The surface covered by the binder lay on an ArsR family transcriptional regulator and took in the target's N-terminal loop, the helix that follows it, and a second helix near the C-terminus. The binder was a three-helix miniprotein of 75 residues. All structures and binding effects described here were predicted by a model, and none is an experimental finding.

Target sequence: MTVIPALTPDQLSLLADAFRLLGDPTRLRIVMHCMDGPRSVGAIACELGLSQPLVSHHLRLLRTARLLRAVRQARHVFYTVSDHHISHMIADLAAHMAEKTTDQDAAQHP

Starting binder: SGYSQDFFAGLMLAWILAKLVVDQGIKATEEQFVDTAMQIIRQAYPELTERELRVLRRETRRLFRRAKRQKREAQ

Predicted structure:
């Protein structure tokens, strides 16, 4: 059964690794913050209540995985989501999880 | 509490796979899709627990149905 013909094994592995990075709550918050537009390290740190070294560390991981991209403007670096498909995936999953999750798990006998 | 980073990664992978199959018009029954997606997820994230795998299978099925619904509504 050739259900998913568009991905090579190497592409699937890279995708799986990228999603593992997004499974971290702090990295996910940073990505979601950048979905609304470009953000500097300082802005992300201030608005999320995180230290700049911690945010810089996460941004390096996210940039290397190509989930975010860096854009230089004058003397500043801004980060934004690399692809609208990433933004749409995250928004869709967030909506899915918010609408259905615990009721069915709670209805199962423990 | 109780779900690992790999569980959430698995949800993301299931969603992308569902969108690929549905949007490209690939002929697959729901069970064919779920079985194949779960094989891929298990291989990608071998440390998932049996509990996590059971929930992921259920969610994968729901995500496939959601992708189909989205395609119908876009037409």
């Amino acid at each position: 059964m050739t259900v998913i013909p568009a991905l090579t094994p190497d592409q699937l592995s890279l995708l799986a690794d990228a999603f593992r990075l997004l499974g971290d709550p702090t990295r996910l918050r940073i990505v979601m913050h950048c979905m609304d537009g470009p953000r500097s390290v300082g802005a992300i740190a201030c608005e999320l209540g995180l230290s700049q070294p911690l945010v810089s560390h996460h941004l390096r991981l996210l940039r290397t995985a190509r989930l975010l991209r860096a854009v230089r403007q004058a003397r500043h670096v801004f980060y934004t989501v690399s692809d609208h498909h990433i933004s749409h995936m995250i928004a869709d999953l967030a909506a899915h999880m918010a609408e259905k999750t615990t009721d069915q798990d709670a209805a199962q006998h423990p | 509490s109780g779900y690992s980073q790999d569980f959430f990664a698995g949800l993301m992978l299931a969603w992308i796979l569902a969108k690929l199959v549905v949007d490209q018009g690939i002929k697959a029954t729901e069970e064919q899709f779920v079985d194949t997606a779960m094989q891929i997820i298990r291989q990608a994230y071998p440390e998932l627990t049996e509990r996590e795998l059971r929930v992921l299978r259920r969610e994968t099925r729901r995500l496939f149905r959601r992708a189909k619904r989205q395609k119908r509504e876009a037409q």

Each mutant was compared with the parent, meaning the best design up to that point. Swaps always refer to binder residues.

Q32F/T36I changed two residues of binder helix 2, where T36 rested on the target's V3 and Q32 only grazed it. When the pair was tried, binding dropped, per the model. F32 lay against the target's M1 and V3, and I36 against its I4. These hydrophobic contacts did not explain the loss.

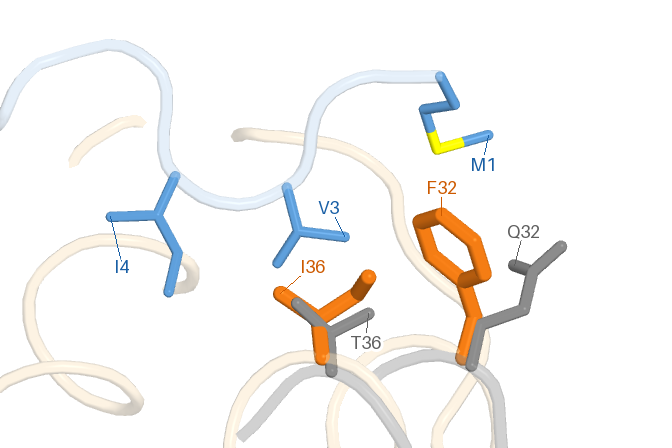
Q32F/T36I beside the target's M1, V3 and I4, with old side chains in gray, new ones in orange and target residues in blue. Each close-up shows one of several predicted models, with close polar atoms joined by dashes; the discussion ignores those that don't recur across predictions.

F8R/I16Q altered binder helix 1, where F8 brushed the target's G23 and I16 sat against its F19 and M89. Set against the parent, this mutant was a weaker predicted binder. It could not be placed reliably on the target. Polar side chains probably suited this hydrophobic patch poorly, though either swap could have been responsible.

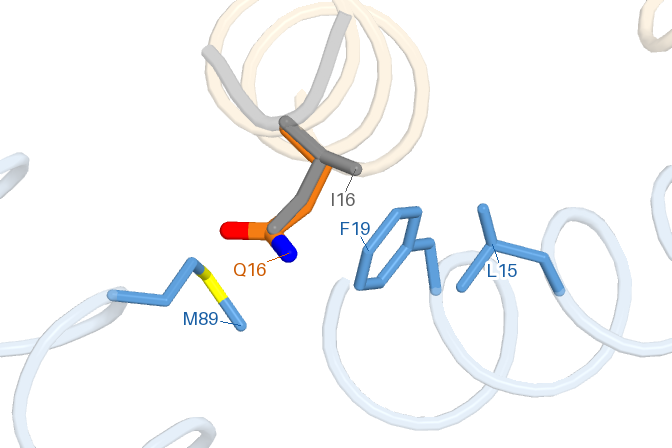
I16Q with the target's L15, F19 and M89.

Y3L/A9Y replaced a loop tyrosine that had no lasting target contact and a helix 1 alanine that touched the target's F19. The predicted effect on affinity was strongly detrimental. No dependable binding arrangement emerged. A tyrosine ring may have been too large for the space the alanine occupied.

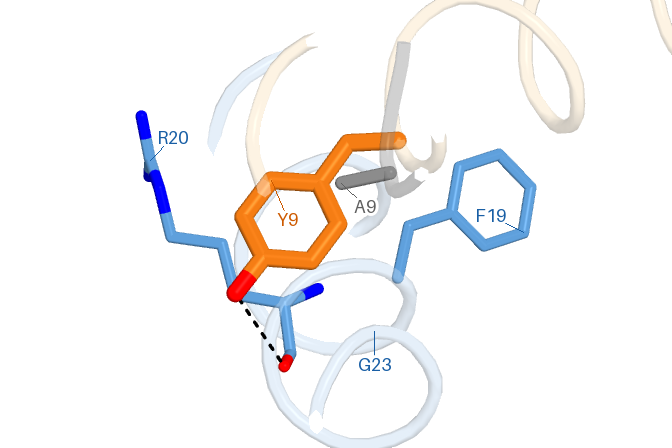
A9Y with the target's F19, R20 and G23.

Q24V/R66I removed a glutamine that skimmed the target's P5 and A6, and a helix 3 arginine that leaned on the target's H96 and formed a salt bridge with its E99. With these swaps, modelled binding suffered. The new contacts were uncertain, but isoleucine cannot form that salt bridge, which was one plausible cost.

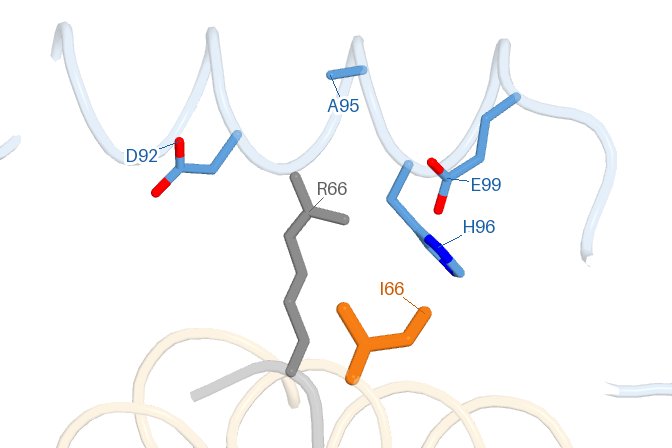
R66I with the target's D92, A95, H96 and E99.

Q24F/L63V changed the same glutamine along with binder L63, which lay against the target's L93 and H96. The thing to know about this pair is that it weakened the predicted interaction. F24 found no stable partner, and V63 reached the target's H96 but not its L93. Elsewhere, binder Q5 and W15 gained contacts while binder I16 lost the target's M89. The shorter valine may have left the packing incomplete.

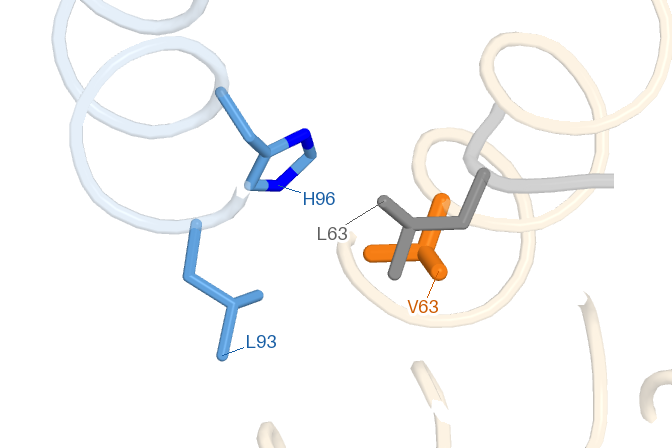
L63V with the target's L93 and H96.

T49S trimmed a binder loop residue that made no consistent contact with the target. Binding held about steady, per the model, and the swap was not kept. Serine also stayed clear of the target, which probably explained why the missing methyl group mattered little.

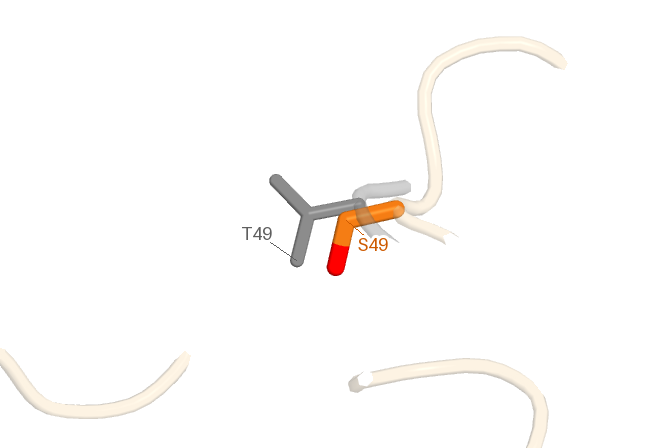
T49S, with no target residue near enough to be drawn.

A9W/A44L enlarged two alanines, the first resting on the target's F19 and the second, in helix 2, just reaching the target's A16. Compared with the parent, the mutant was predicted to be a far weaker binder. Its position on the target was unresolved. Crowding by tryptophan seemed likely, although the leucine's share was unknown.

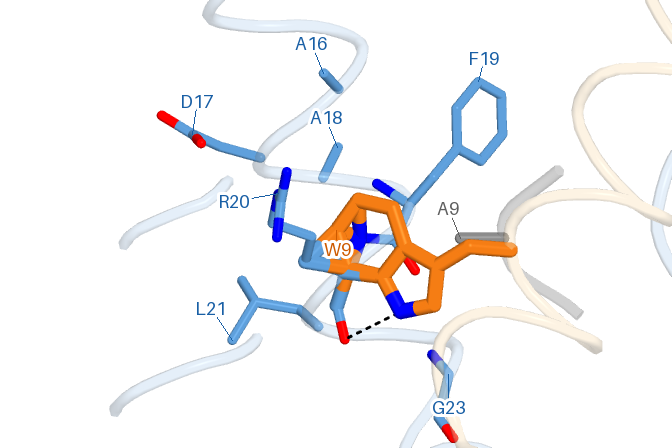
A9W among target residues including A16, F19, R20 and G23.

A9R changed only the alanine that faced the target's F19. The computed effect on affinity was severely detrimental. The model gave no trustworthy arrangement, but this single swap showed how sensitive binder position 9 was. Arginine probably lacked room, and its charge may also have been unwelcome near the target's R20.

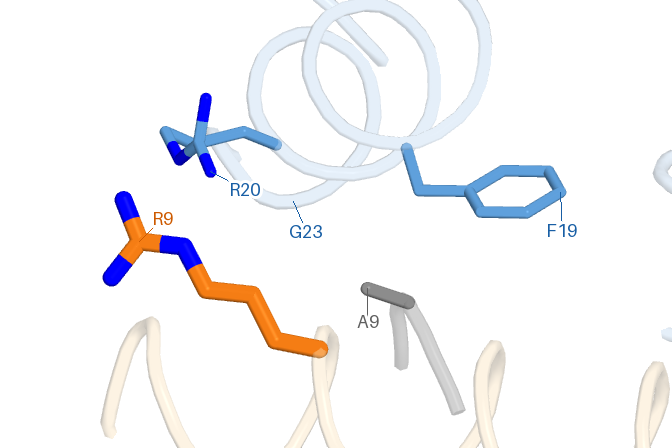
A9R with the target's F19, R20 and G23.

A44H/R62S replaced the alanine that grazed the target's A16 and a helix 3 arginine that sat near the like charge of the target's K100. Here predicted binding improved, and the mutant became the parent. H44 settled against the target's L12, S13 and A16, with a hydrogen bond to its S13 and a backbone hydrogen bond to its R20. S62 only brushed the target's H96. Fuller packing, new hydrogen bonds and relief of charge repulsion could all have helped, and the two swaps were not tested apart.

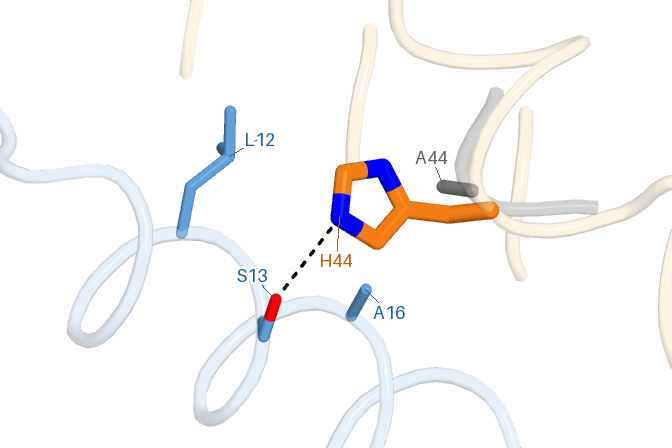
A44H with the target's L12, S13 and A16.

M12I/R66P changed a helix 1 methionine nestled among the target's F19, L22, M89 and L93, and the arginine paired with the target's E99. The main point is that these swaps greatly weakened the modelled interaction. No reliable contacts could be assigned. Proline cannot keep the salt bridge and tends to break helices, while isoleucine may have fitted the methionine's pocket poorly.

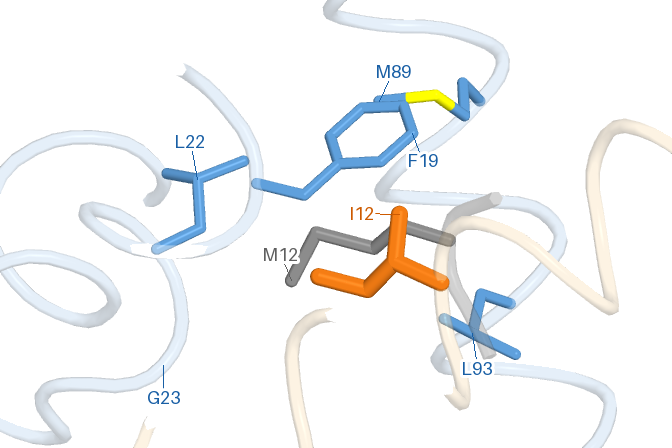
M12I with the target's F19, L22, G23, M89 and L93.

M12F/H44A put a ring in that same pocket and removed the histidine that engaged the target's L12, S13, A16 and R20. When this was tried, computed binding fell. F12 kept the methionine's partners and added the target's I90, and binder F33 and I40 picked up the target's I4. A44, however, barely reached the target's A16 and R20. Losing the histidine's contacts may have outweighed any gains, so phenylalanine itself could not be judged.

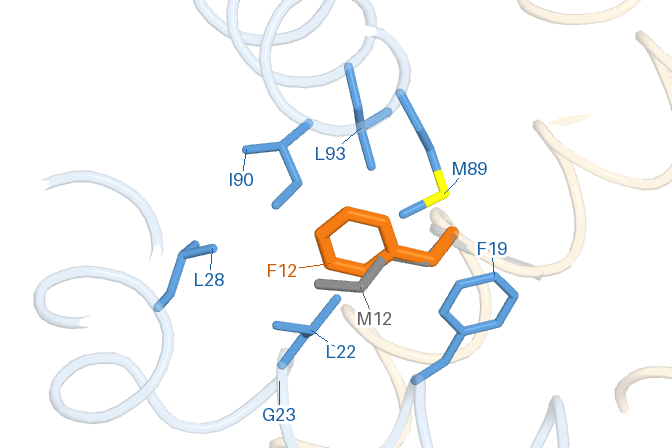
M12F among target residues including F19, L22, M89, I90 and L93.

M12I alone replaced the methionine that touched the target's F19, L22, M89 and L93. Set against the parent, it was a much weaker binder in the prediction. The complex was poorly defined even without the proline. Since both side chains are hydrophobic, shape was the likely cause: isoleucine branches next to the backbone and lacks the reach of methionine.

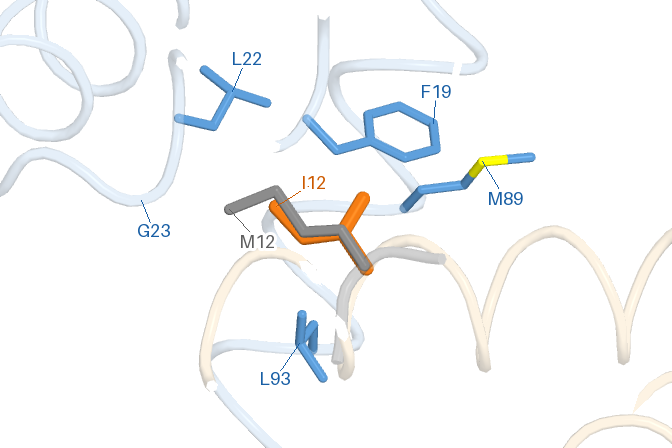
The single swap M12I with the target's F19, L22, M89 and L93.

Y45F removed the hydroxyl from a binder loop tyrosine that lay against the target's A16 and R20 and hydrogen-bonded to the backbone of that A16. The expected effect on affinity was detrimental. F45 kept both packing partners but lost the hydrogen bond, which suggested that the bond was a useful anchor.

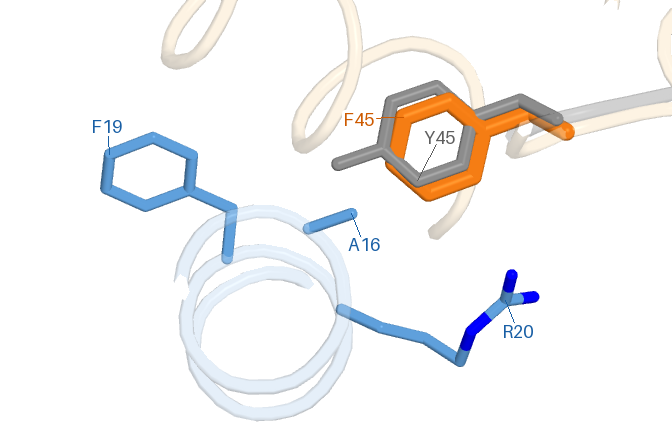
Y45F with the target's A16, F19 and R20.

D6G/Y45W changed that tyrosine together with the helix 1 aspartate that formed a salt bridge to the target's R20. In this case predicted binding suffered badly. G6 had no lasting contact, and W45 rested on the target's A16 and R20 without the hydrogen bond. Binder L13 gained the target's L12, while binder H44 no longer packed against the target's S13. The loss of both polar anchors was the likely cause, and glycine may also have loosened the helix.

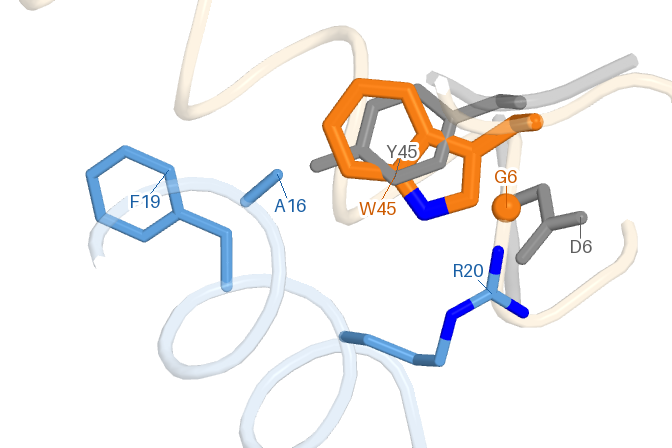
D6G/Y45W with the target's A16, F19 and R20.

A9W/W15N replaced the alanine next to the target's F19 and a helix 1 tryptophan that covered the target's M89 and D92. What mattered about this pair was that it sharply weakened the computed interaction. The binder's placement was uncertain. Bulk at position 9 was again suspect, and asparagine could hardly have supplied the broad surface of the tryptophan.

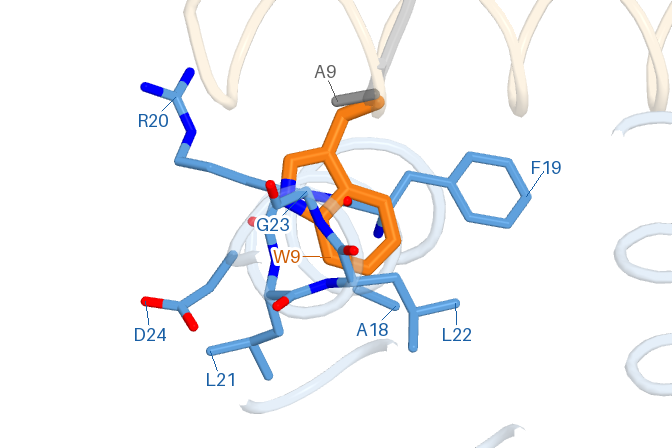
A9W, laid onto the earlier design's pose, among target residues including F19, R20, G23 and D24.

I16A/T49S shortened the isoleucine, which in this parent touched the target's L15 and F19, and the loop threonine, which had no regular partner. Binding rose, per the model, and both swaps were carried forward. Binder A16 met the target's F19 and M89, while S49 remained unengaged. Binder L13 gained the target's L15, and binder L20 the target's A6. Because T49S had been neutral in an earlier parent, I16A was the likelier contributor, perhaps by letting helix 1 settle more snugly.

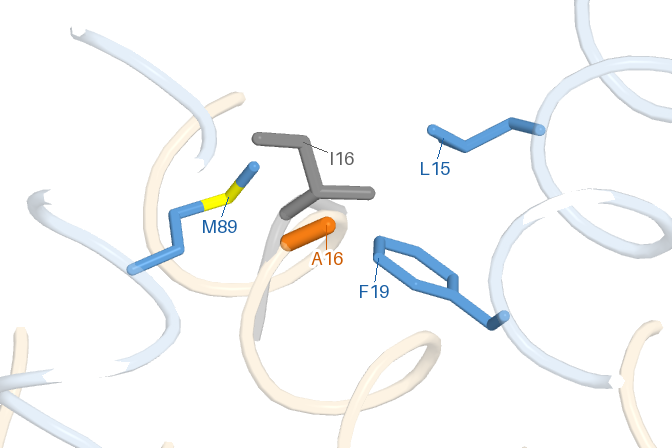
I16A with the target's L15, F19 and M89.

E59L replaced a helix 3 glutamate that hydrogen-bonded to the target's H96 and formed a salt bridge with its K100. Next to the parent, this mutant was a weaker modelled binder. L59 only skimmed the target's M97 and K100, and binder I40 lost the target's M1. Leucine apparently offered too little packing to make up for the polar bonds.

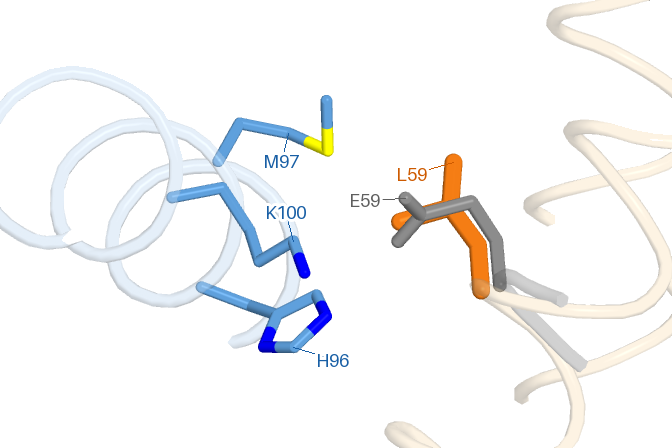
E59L with the target's H96, M97 and K100.

K19H changed a helix 1 lysine that had no persistent contact with the target. The predicted effect on affinity was beneficial, and the mutant became the parent. H19 itself just reached the target's D92, but binder W15 gained a hydrogen bond to that aspartate and contact with the target's H88. Binder M12 also picked up the target's M89. The benefit may therefore have been indirect, arising from better seating of these neighbours.

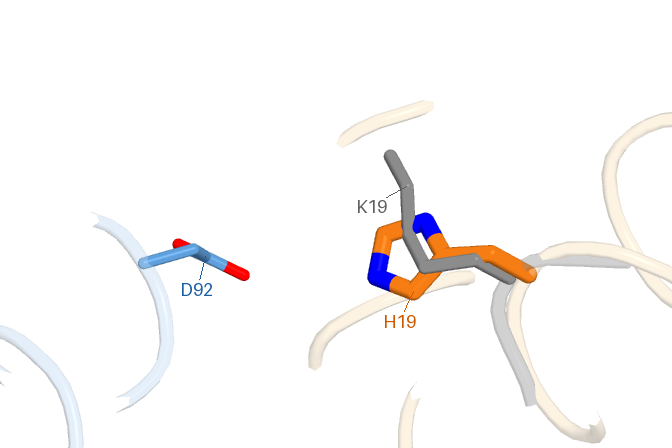
K19H with the target's D92.

A9V added two methyl groups to the alanine, which now touched the target's F19 and R20. With this swap, modelled binding suffered heavily. V9 kept both partners, but binder Q5 lost its hydrogen bond to the target's R20 backbone and its contact with the target's D24. Even this modest bulk seemed to push the start of helix 1 out of place, consistent with the larger residues tried there.

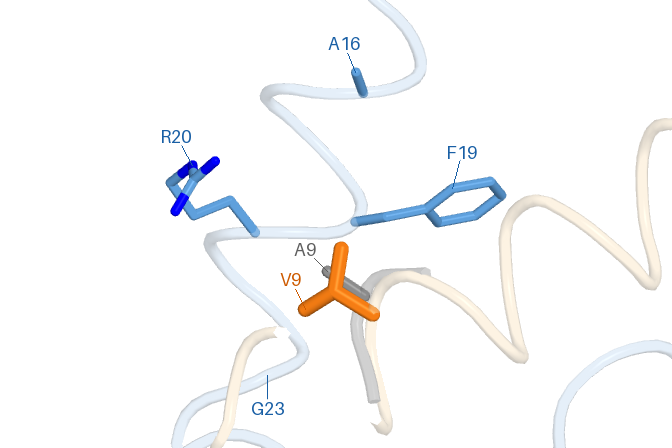
A9V with the target's A16, F19, R20 and G23.

The best design overall carried I16A/K19H/A44H/T49S/R62S. It was predicted to bind far better than the starting binder, and its interface was modelled with confidence.

Final binder: SGYSQDFFAGLMLAWALAHLVVDQGIKATEEQFVDTAMQIIRQHYPELSERELRVLRRETRSLFRRAKRQKREAQ

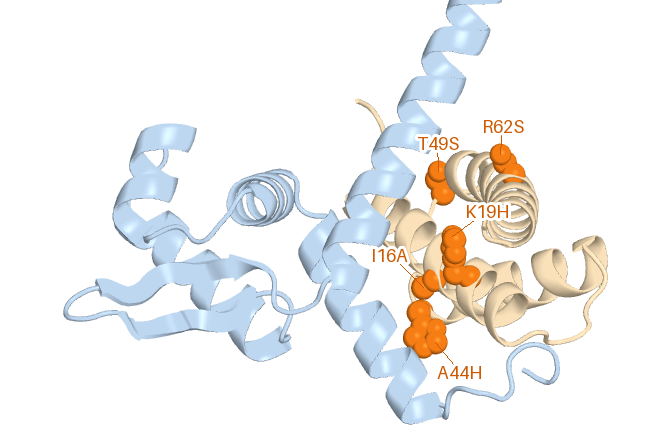
The whole final complex, with the target in pale blue, the binder in pale orange and the side chains that differ from the start as orange spheres.

The predictions favored a binder whose helix 1 fitted closely over the target's F19. That meant alanine at binder position 9, the long methionine at 12, and probably alanine at 16. Tryptophan at 15, with histidine nearby at 19, engaged the target's H88 and D92. Around this core, the preferred designs held polar anchors: binder D6 to the target's R20, binder H44 to the target's S13, and the hydroxyl of binder Y45 to the target's A16 backbone. Facing the target's C-terminal helix, they kept glutamate at binder position 59, leucine at 63 and arginine at 66, with an uncharged residue at 62. The support for positions 6, 15, 16, 44, 62, 63 and 66 came from paired swaps and was less certain. The clearest things to avoid were added bulk at position 9, isoleucine at 12, and nonpolar replacements that gave up the polar bonds at 45 or 59.